# A nanobody against an archaeal DUF3303 protein

A tryptophan on one of the target's helices is the landmark of this binding site, which spreads from that helix across neighboring β-strands. The target is a DUF3303 domain-containing protein from Archaea, and the sequence shown may be just one domain of it. The binder is a nanobody (VHH), numbered sequentially along its chain and not by an antibody scheme. All structures and effects described here come from computation, with no experimental measurement.

Target sequence: MDMTLAFLVFYKIRALSNQEKEDAKREWEDFKAKLPSDMRIIGEYEHAWGSDYNGVFILETDNMSSFLSWWPKFRDLTRWYVTETRTITCTKA

Starting nanobody: QVQLVESGGGLVQAGGSLRLSCAASGSISSNYAMGWYRQAPGKQRDFLAVILSRGLPFYADSVKGRFTISRDNAKNTAYLQMNSLKVEDTAVYYCAAMDEYKMEFDYWGQGTQVTVSS

Here is the predicted structure of the unmutated complex.
Amino acid sequence: MDMTLAFLVFYKIRALSNQEKEDAKREWEDFKAKLPSDMRIIGEYEHAWGSDYNGVFILETDNMSSFLSWWPKFRDLTRWYVTETRTITCTKA
Amino acid sequence: QVQLVESGGGLVQAGGSLRLSCAASGSISSNYAMGWYRQAPGKQRDFLAVILSRGLPFYADSVKGRFTISRDNAKNTAYLQMNSLKVEDTAVYYCAAMDEYKMEFDYWGQGTQVTVSS
Repeated sequence: MDMTLAFLVFYKIRALSNQEKEDAKREWEDFKAKLPSDMRIIGEYEHAWGSDYNGVFILETDNMSSFLSWWPKFRDLTRWYVTETRTITCTKA
Repeated sequence: QVQLVESGGGLVQAGGSLRLSCAASGSISSNYAMGWYRQAPGKQRDFLAVILSRGLPFYADSVKGRFTISRDNAKNTAYLQMNSLKVEDTAVYYCAAMDEYKMEFDYWGQGTQVTVSS
């Protein structure tokens, strides 16, 4: 039985200068353009109210192995400014 | 701190079966997944299977239908039942534990050798 997995990735970002924000955004956009074909980012959201996290993105895939190989690359890219992540792993209803 | 100790490796003929165990010592949180990887000489470490803290298992395509991961939370132990073994399954098998929220494998065992002879 193949299931669609959804990963809700909540993240915190340290204080960044304007230049650092531009650099982080450019790096993230370039990285997203190389997302494996069996993975999709469904949405990206910034915090408005109700949590300690600065934002969340939602990633879907049918393939846990692809997510597990992708995750350390994502962390290596973002570790210089993402201070914490908390991932909630779901199956799609 | 957590230490992971694999056992159950050895020599087996092709078509045979082995059951690996991975015992976690120390305090492991209720949010840890446990997984198995393997590494053949000269190759990178390959993902095989992971079982989430609540018991949901996931497999690499290469082992689906032949390998089964399970866990006994009372014993802090994960198991890998390996059936229909092939010579290409020969490798060092590693147990790992991952904090499910960080999605990073924080702890690794030292490995157990599995050798499948034709």

At the outset, the binder's CDR3 lies between the target's W71 and the strand carrying R86 and T87. Its CDR2 residue F58 rests on target L5 and M64, and framework residue F47 on target S65 and L68. Each candidate is made from, and compared with, the best design so far, called the template.

## CDR3 beside the target's tryptophan

M103Y, in CDR3, is predicted to strengthen binding and becomes the template. The methionine packs against target F7, F67, W71 and T87, with a backbone hydrogen bond to W71. Tyrosine keeps all of this, reaches L68 and hydrogen-bonds to T89. A ring with a polar tip seems well matched to this aromatic site edged with threonines, even though binder Y101 loses its hydrogen bond to target R86.

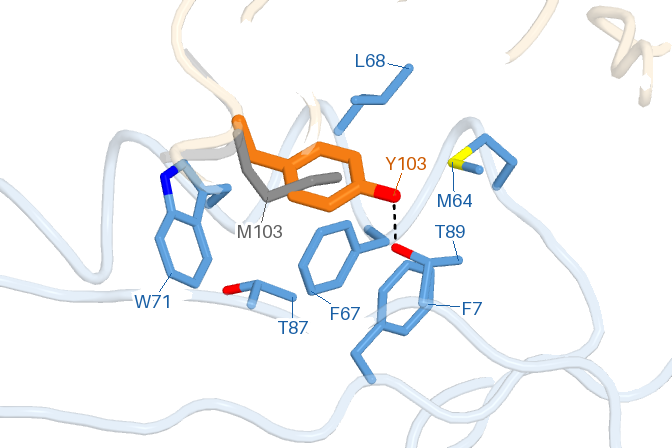
M103Y among target F7, F67, L68, W71, T87 and T89, with the old side chain in gray, the new one in orange and target residues in blue. Here and below, any dashes link polar atoms that lie close in one sampled model; only those that persist from model to model count as bonds in the text.

With Y103L, predicted binding is much weaker. Leucine still touches target F67, W71 and T87 and keeps the backbone hydrogen bond, but it gives up F7, L68 and the bond to T89. The shorter, branched side chain probably cannot span the site.

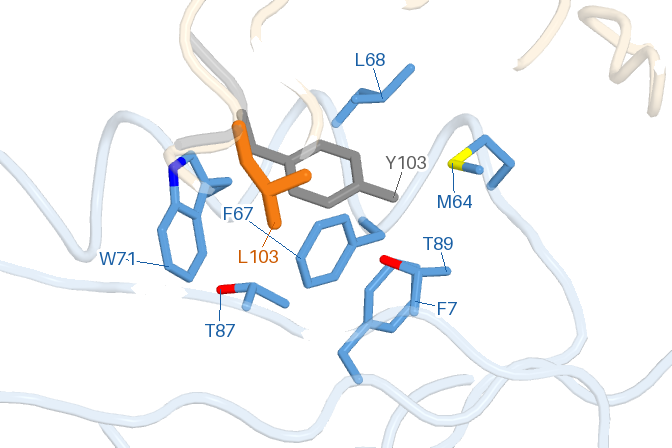
Y103L with target F7, F67, L68, W71, T87 and T89.

The calculation strongly disfavors E104P, at the next CDR3 position. The glutamate forms a salt bridge with target R75 in the starting design, but in the template it only grazes W71, R75 and R79. With proline, the nanobody has no reliable placement. Losing such faint contacts hardly explains this, so proline's rigid backbone may disturb the loop next to Y103.

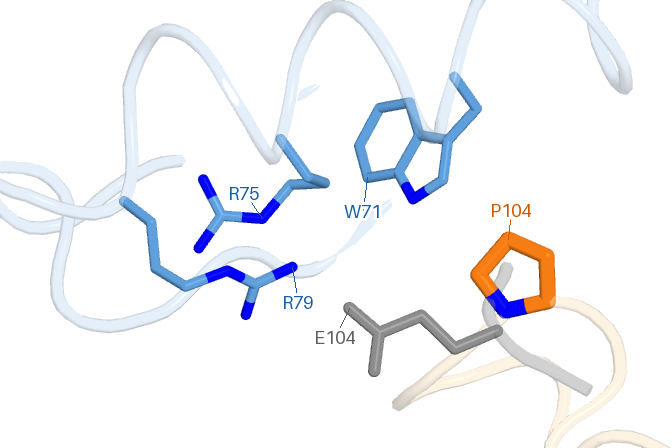
E104P, laid onto the earlier design's pose, near target W71, R75 and R79.

## CDR2 and the target's strands

F58V, in CDR2, is predicted to impair binding severely. The phenylalanine packs on target L5 and M64, a hydrophobic patch where a strand meets a helix, whereas the valine candidate yields no trustworthy pose. Valine is presumably too short to cover the patch.

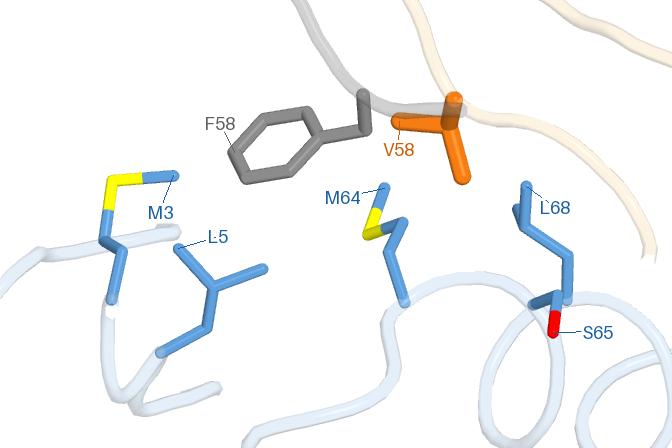
F58V near target M3, L5, M64, S65 and L68.

Predicted affinity is far lower with F58W. Tryptophan retains target L5 and M64 and extends to D62 and N63, so more contact does not guarantee a gain. The larger ring may fit awkwardly as it spills toward these polar residues.

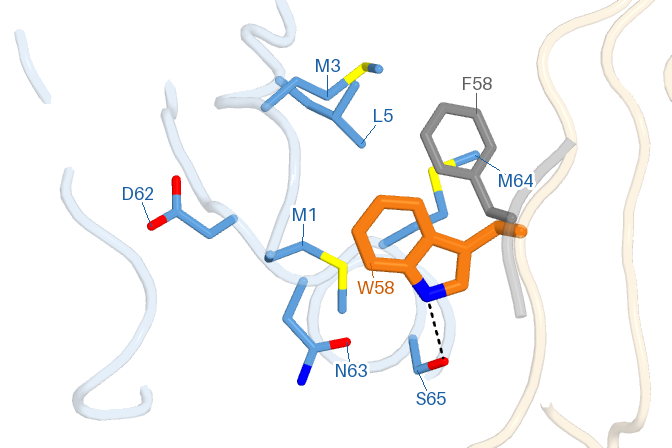
F58W with target L5, D62, N63 and M64.

Y101G, in CDR3, is predicted to weaken binding. The tyrosine lies against target R86 and I88 while its backbone hydrogen-bonds to the backbone of T87. Glycine preserves that bond but has no side chain to pack, which suggests that the ring makes its own contribution along the strand.

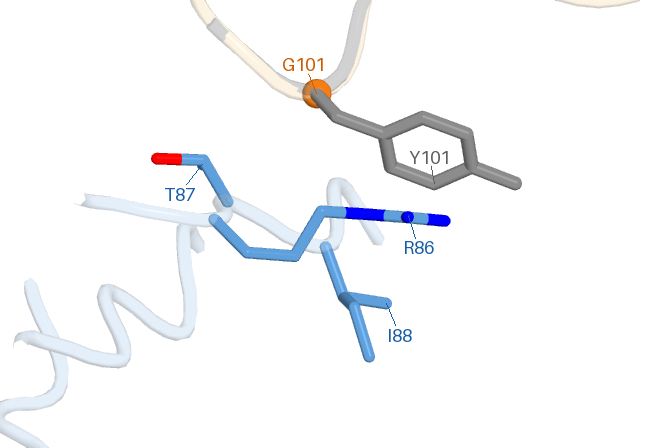
Y101G beside target R86, T87 and I88.

For L56N, in CDR2, predicted binding is weaker. Leucine leans on target M3, while asparagine makes no lasting contact with the target. A polar amide is plausibly a poor neighbor for methionine.

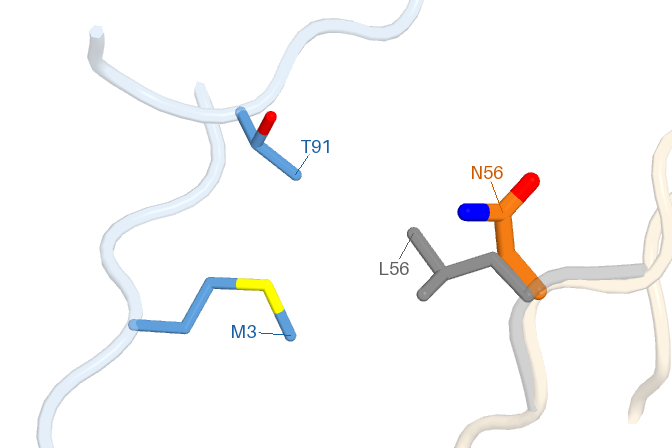
L56N near target M3 and T91.

## The aromatic site and its flanks

Y103G is heavily disfavored by the calculation, which finds no dependable pose for it. Glycine removes the side chain that bridges target F7, F67, L68, W71, T87 and T89. It also makes the loop more flexible, and both effects may contribute.

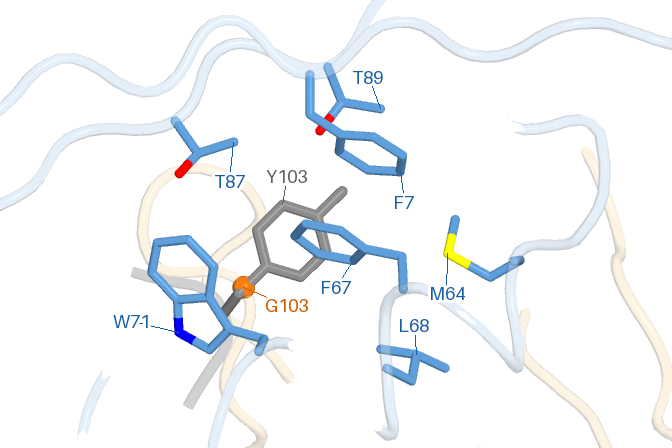
Y103G among target F7, F67, L68, W71, T87 and T89.

Y101W gives lower predicted affinity. Tryptophan keeps the backbone bond to target T87 and the packing on R86, but no longer meets I88. Glycine also lacks the I88 contact, so lying across both strand residues seems to matter more than bulk.

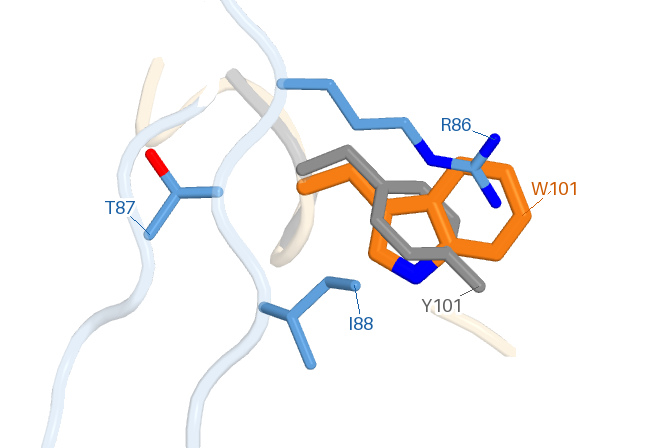
Y101W beside target R86, T87 and I88.

Y103N is predicted to impair binding. Asparagine packs on target F67, W71 and T87 and forms a hydrogen bond to T87, but loses F7, L68 and the bonds to W71 and T89. The penalty is smaller than with leucine, perhaps because the new bond partly compensates. Hydrophobicity alone therefore does not account for the preferences here.

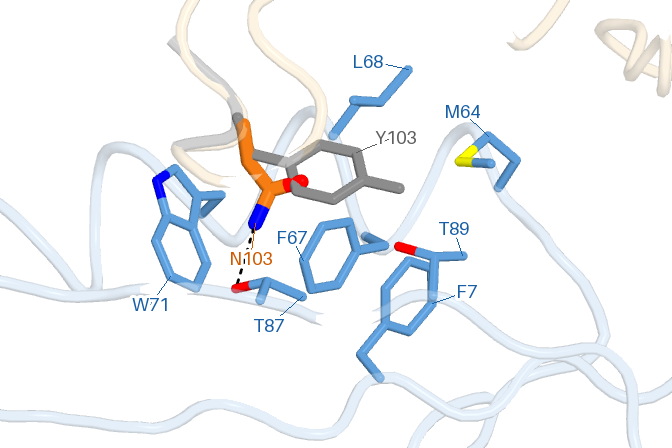
Y103N with target F7, F67, L68, W71, T87 and T89.

L56F leaves predicted binding essentially unchanged, and the template keeps its leucine. Phenylalanine, like asparagine, fails to hold the contact with target M3, so that contact cannot explain why they fare differently. The position may simply prefer a nonpolar residue.

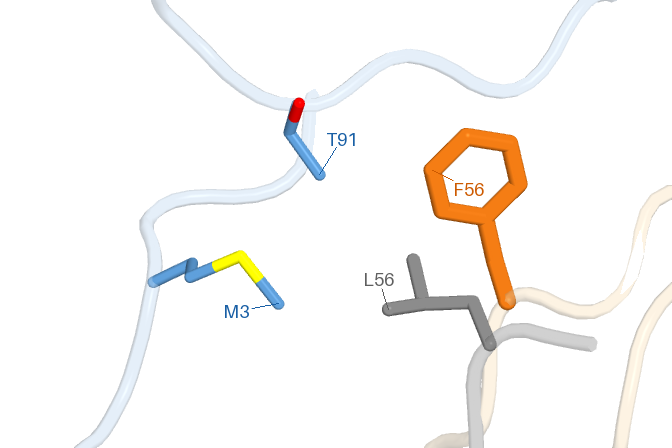
L56F near target M3 and T91.

With F58E, predicted affinity is much lower. The ring that covers target L5 and M64 is gone, and the complex cannot be modelled with confidence. A carboxylate would be costly to bury against these nonpolar side chains, which is a likely cause.

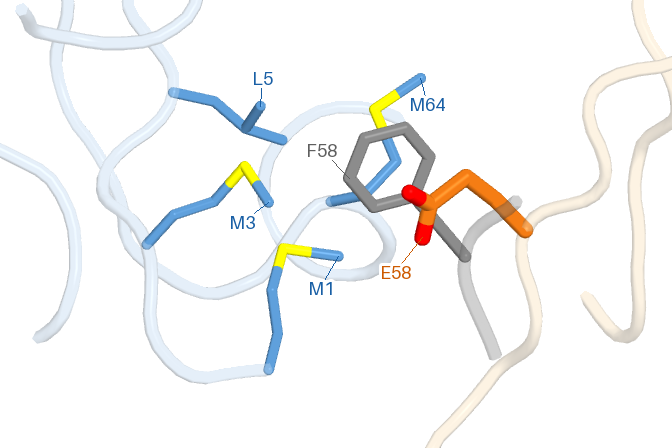
F58E near target M1, M3, L5 and M64.

## The charged edge and the M64 patch

E104R is predicted to improve binding and is carried forward. The glutamate only brushes target W71, R75 and R79, and the arginine has no consistent target contact at all. The gain appears elsewhere, as binder K102 forms a salt bridge with target E84 and a hydrogen bond to the backbone of T85. Removing a nearby negative charge may free the lysine to turn toward the target.

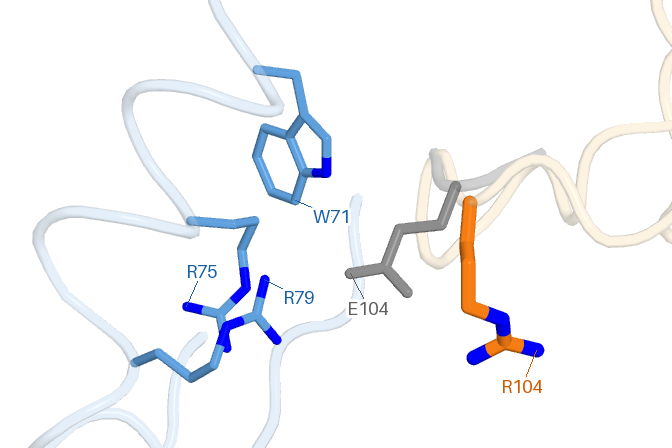
E104R near target W71, R75 and R79.

The calculation favors V50L, in CDR2, and it joins the template. Valine scarcely reaches target M64 and L68, whereas the longer leucine packs against M64. Binder M98 loses its contact with target L68, but closer hydrophobic packing on M64 appears to outweigh that.

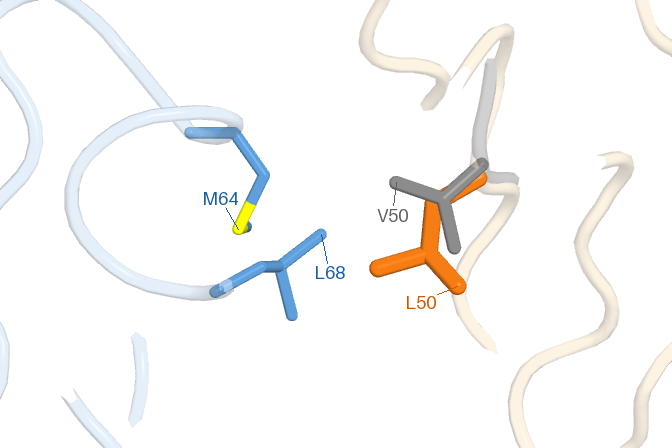
V50L with target M64 and L68.

F58Y makes predicted binding weaker. In this template the phenylalanine packs on target M3 as well as L5 and M64, and tyrosine keeps only L5 and M64. Its hydroxyl gains no hydrogen bond to the target. Together with valine, tryptophan and glutamate, this points to a patch that is selective for both size and nonpolar character.

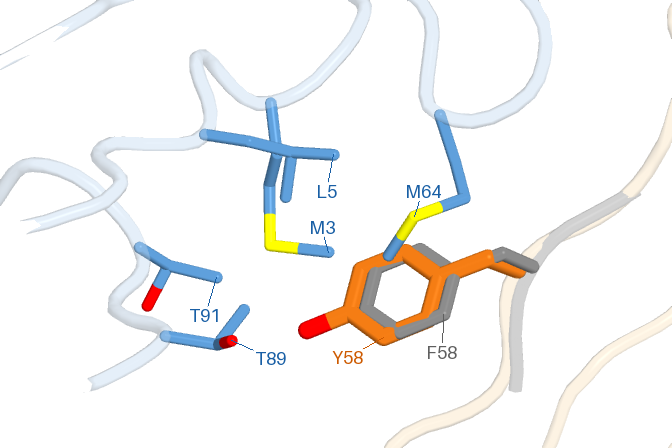
F58Y among target M3, L5, M64, T89 and T91.

K102N, in CDR3, is disfavored by the calculation. Asparagine retains the backbone hydrogen bond to target W71 but loses the salt bridge with E84 and the bond to the T85 backbone. Being short and neutral, it probably offers little to this acidic spot.

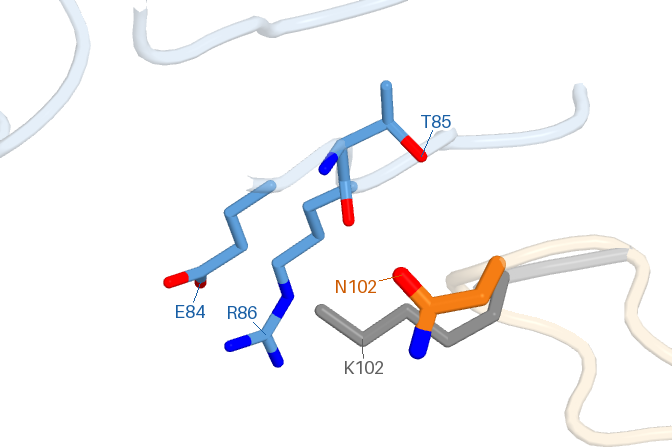
K102N near target E84, T85 and R86.

With K102R, predicted affinity is about the same, and lysine stays in the template. Arginine also keeps only the backbone bond to target W71, so the lost contacts alone do not explain the asparagine result. A positive charge near E84 may be enough, even without a defined salt bridge.

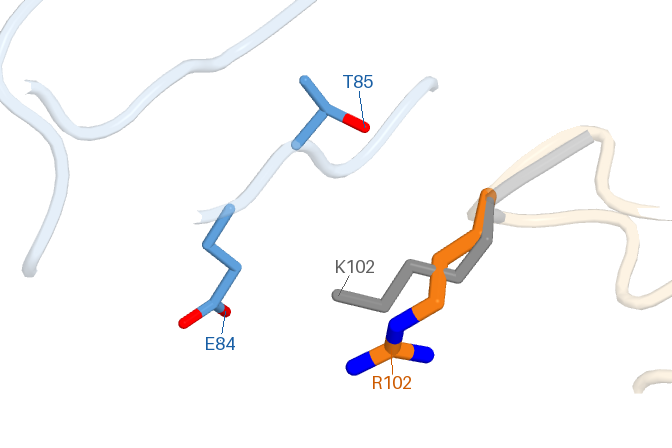
K102R near target E84 and T85.

## The assembled interface

The best design is M103Y+E104R+V50L. Its predicted binding is far stronger than that of the starting nanobody, and its interface is modelled with confidence.

Final nanobody: QVQLVESGGGLVQAGGSLRLSCAASGSISSNYAMGWYRQAPGKQRDFLALILSRGLPFYADSVKGRFTISRDNAKNTAYLQMNSLKVEDTAVYYCAAMDEYKYRFDYWGQGTQVTVSS

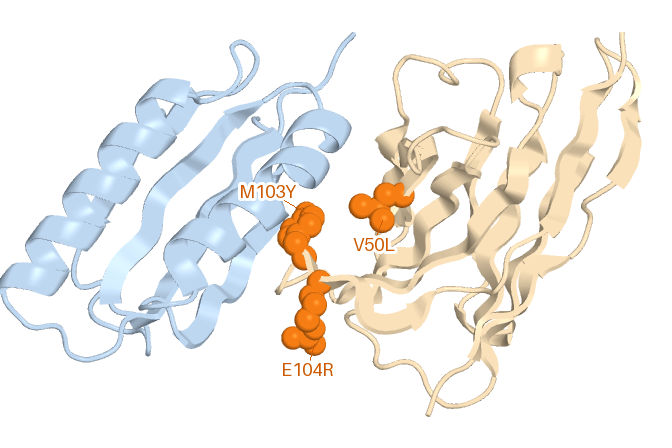
The whole final complex, with the target in pale blue, the binder in pale orange and the side chains that differ from the start as orange spheres.

## What the target asks of a binder

The predictions favor an interface carried by aromatic side chains at binder positions 103 and 58. At 103 they favor tyrosine, which spans target F7, F67, L68, W71 and T87 and hydrogen-bonds to T89. Methionine, leucine, asparagine and glycine all fall short of it. At 58 they favor phenylalanine over target M3, L5 and M64, and disfavor every smaller, larger or more polar replacement tried. Leucine at 50 adds packing on M64. Binder F47 and F105 also rest on the target's L68 helix, though neither is tested by substitution.

Along the target's strand, the calculations prefer tyrosine at binder position 101, lying across R86 and I88 with a backbone bond to T87. They favor a positive residue at 102, near target E84, and a nonpolar one at 56. At 104 they prefer arginine to glutamate, apparently for an indirect effect. The changes they argue against most strongly are proline at 104, leucine or glycine at 103, and valine, tryptophan or glutamate at 58.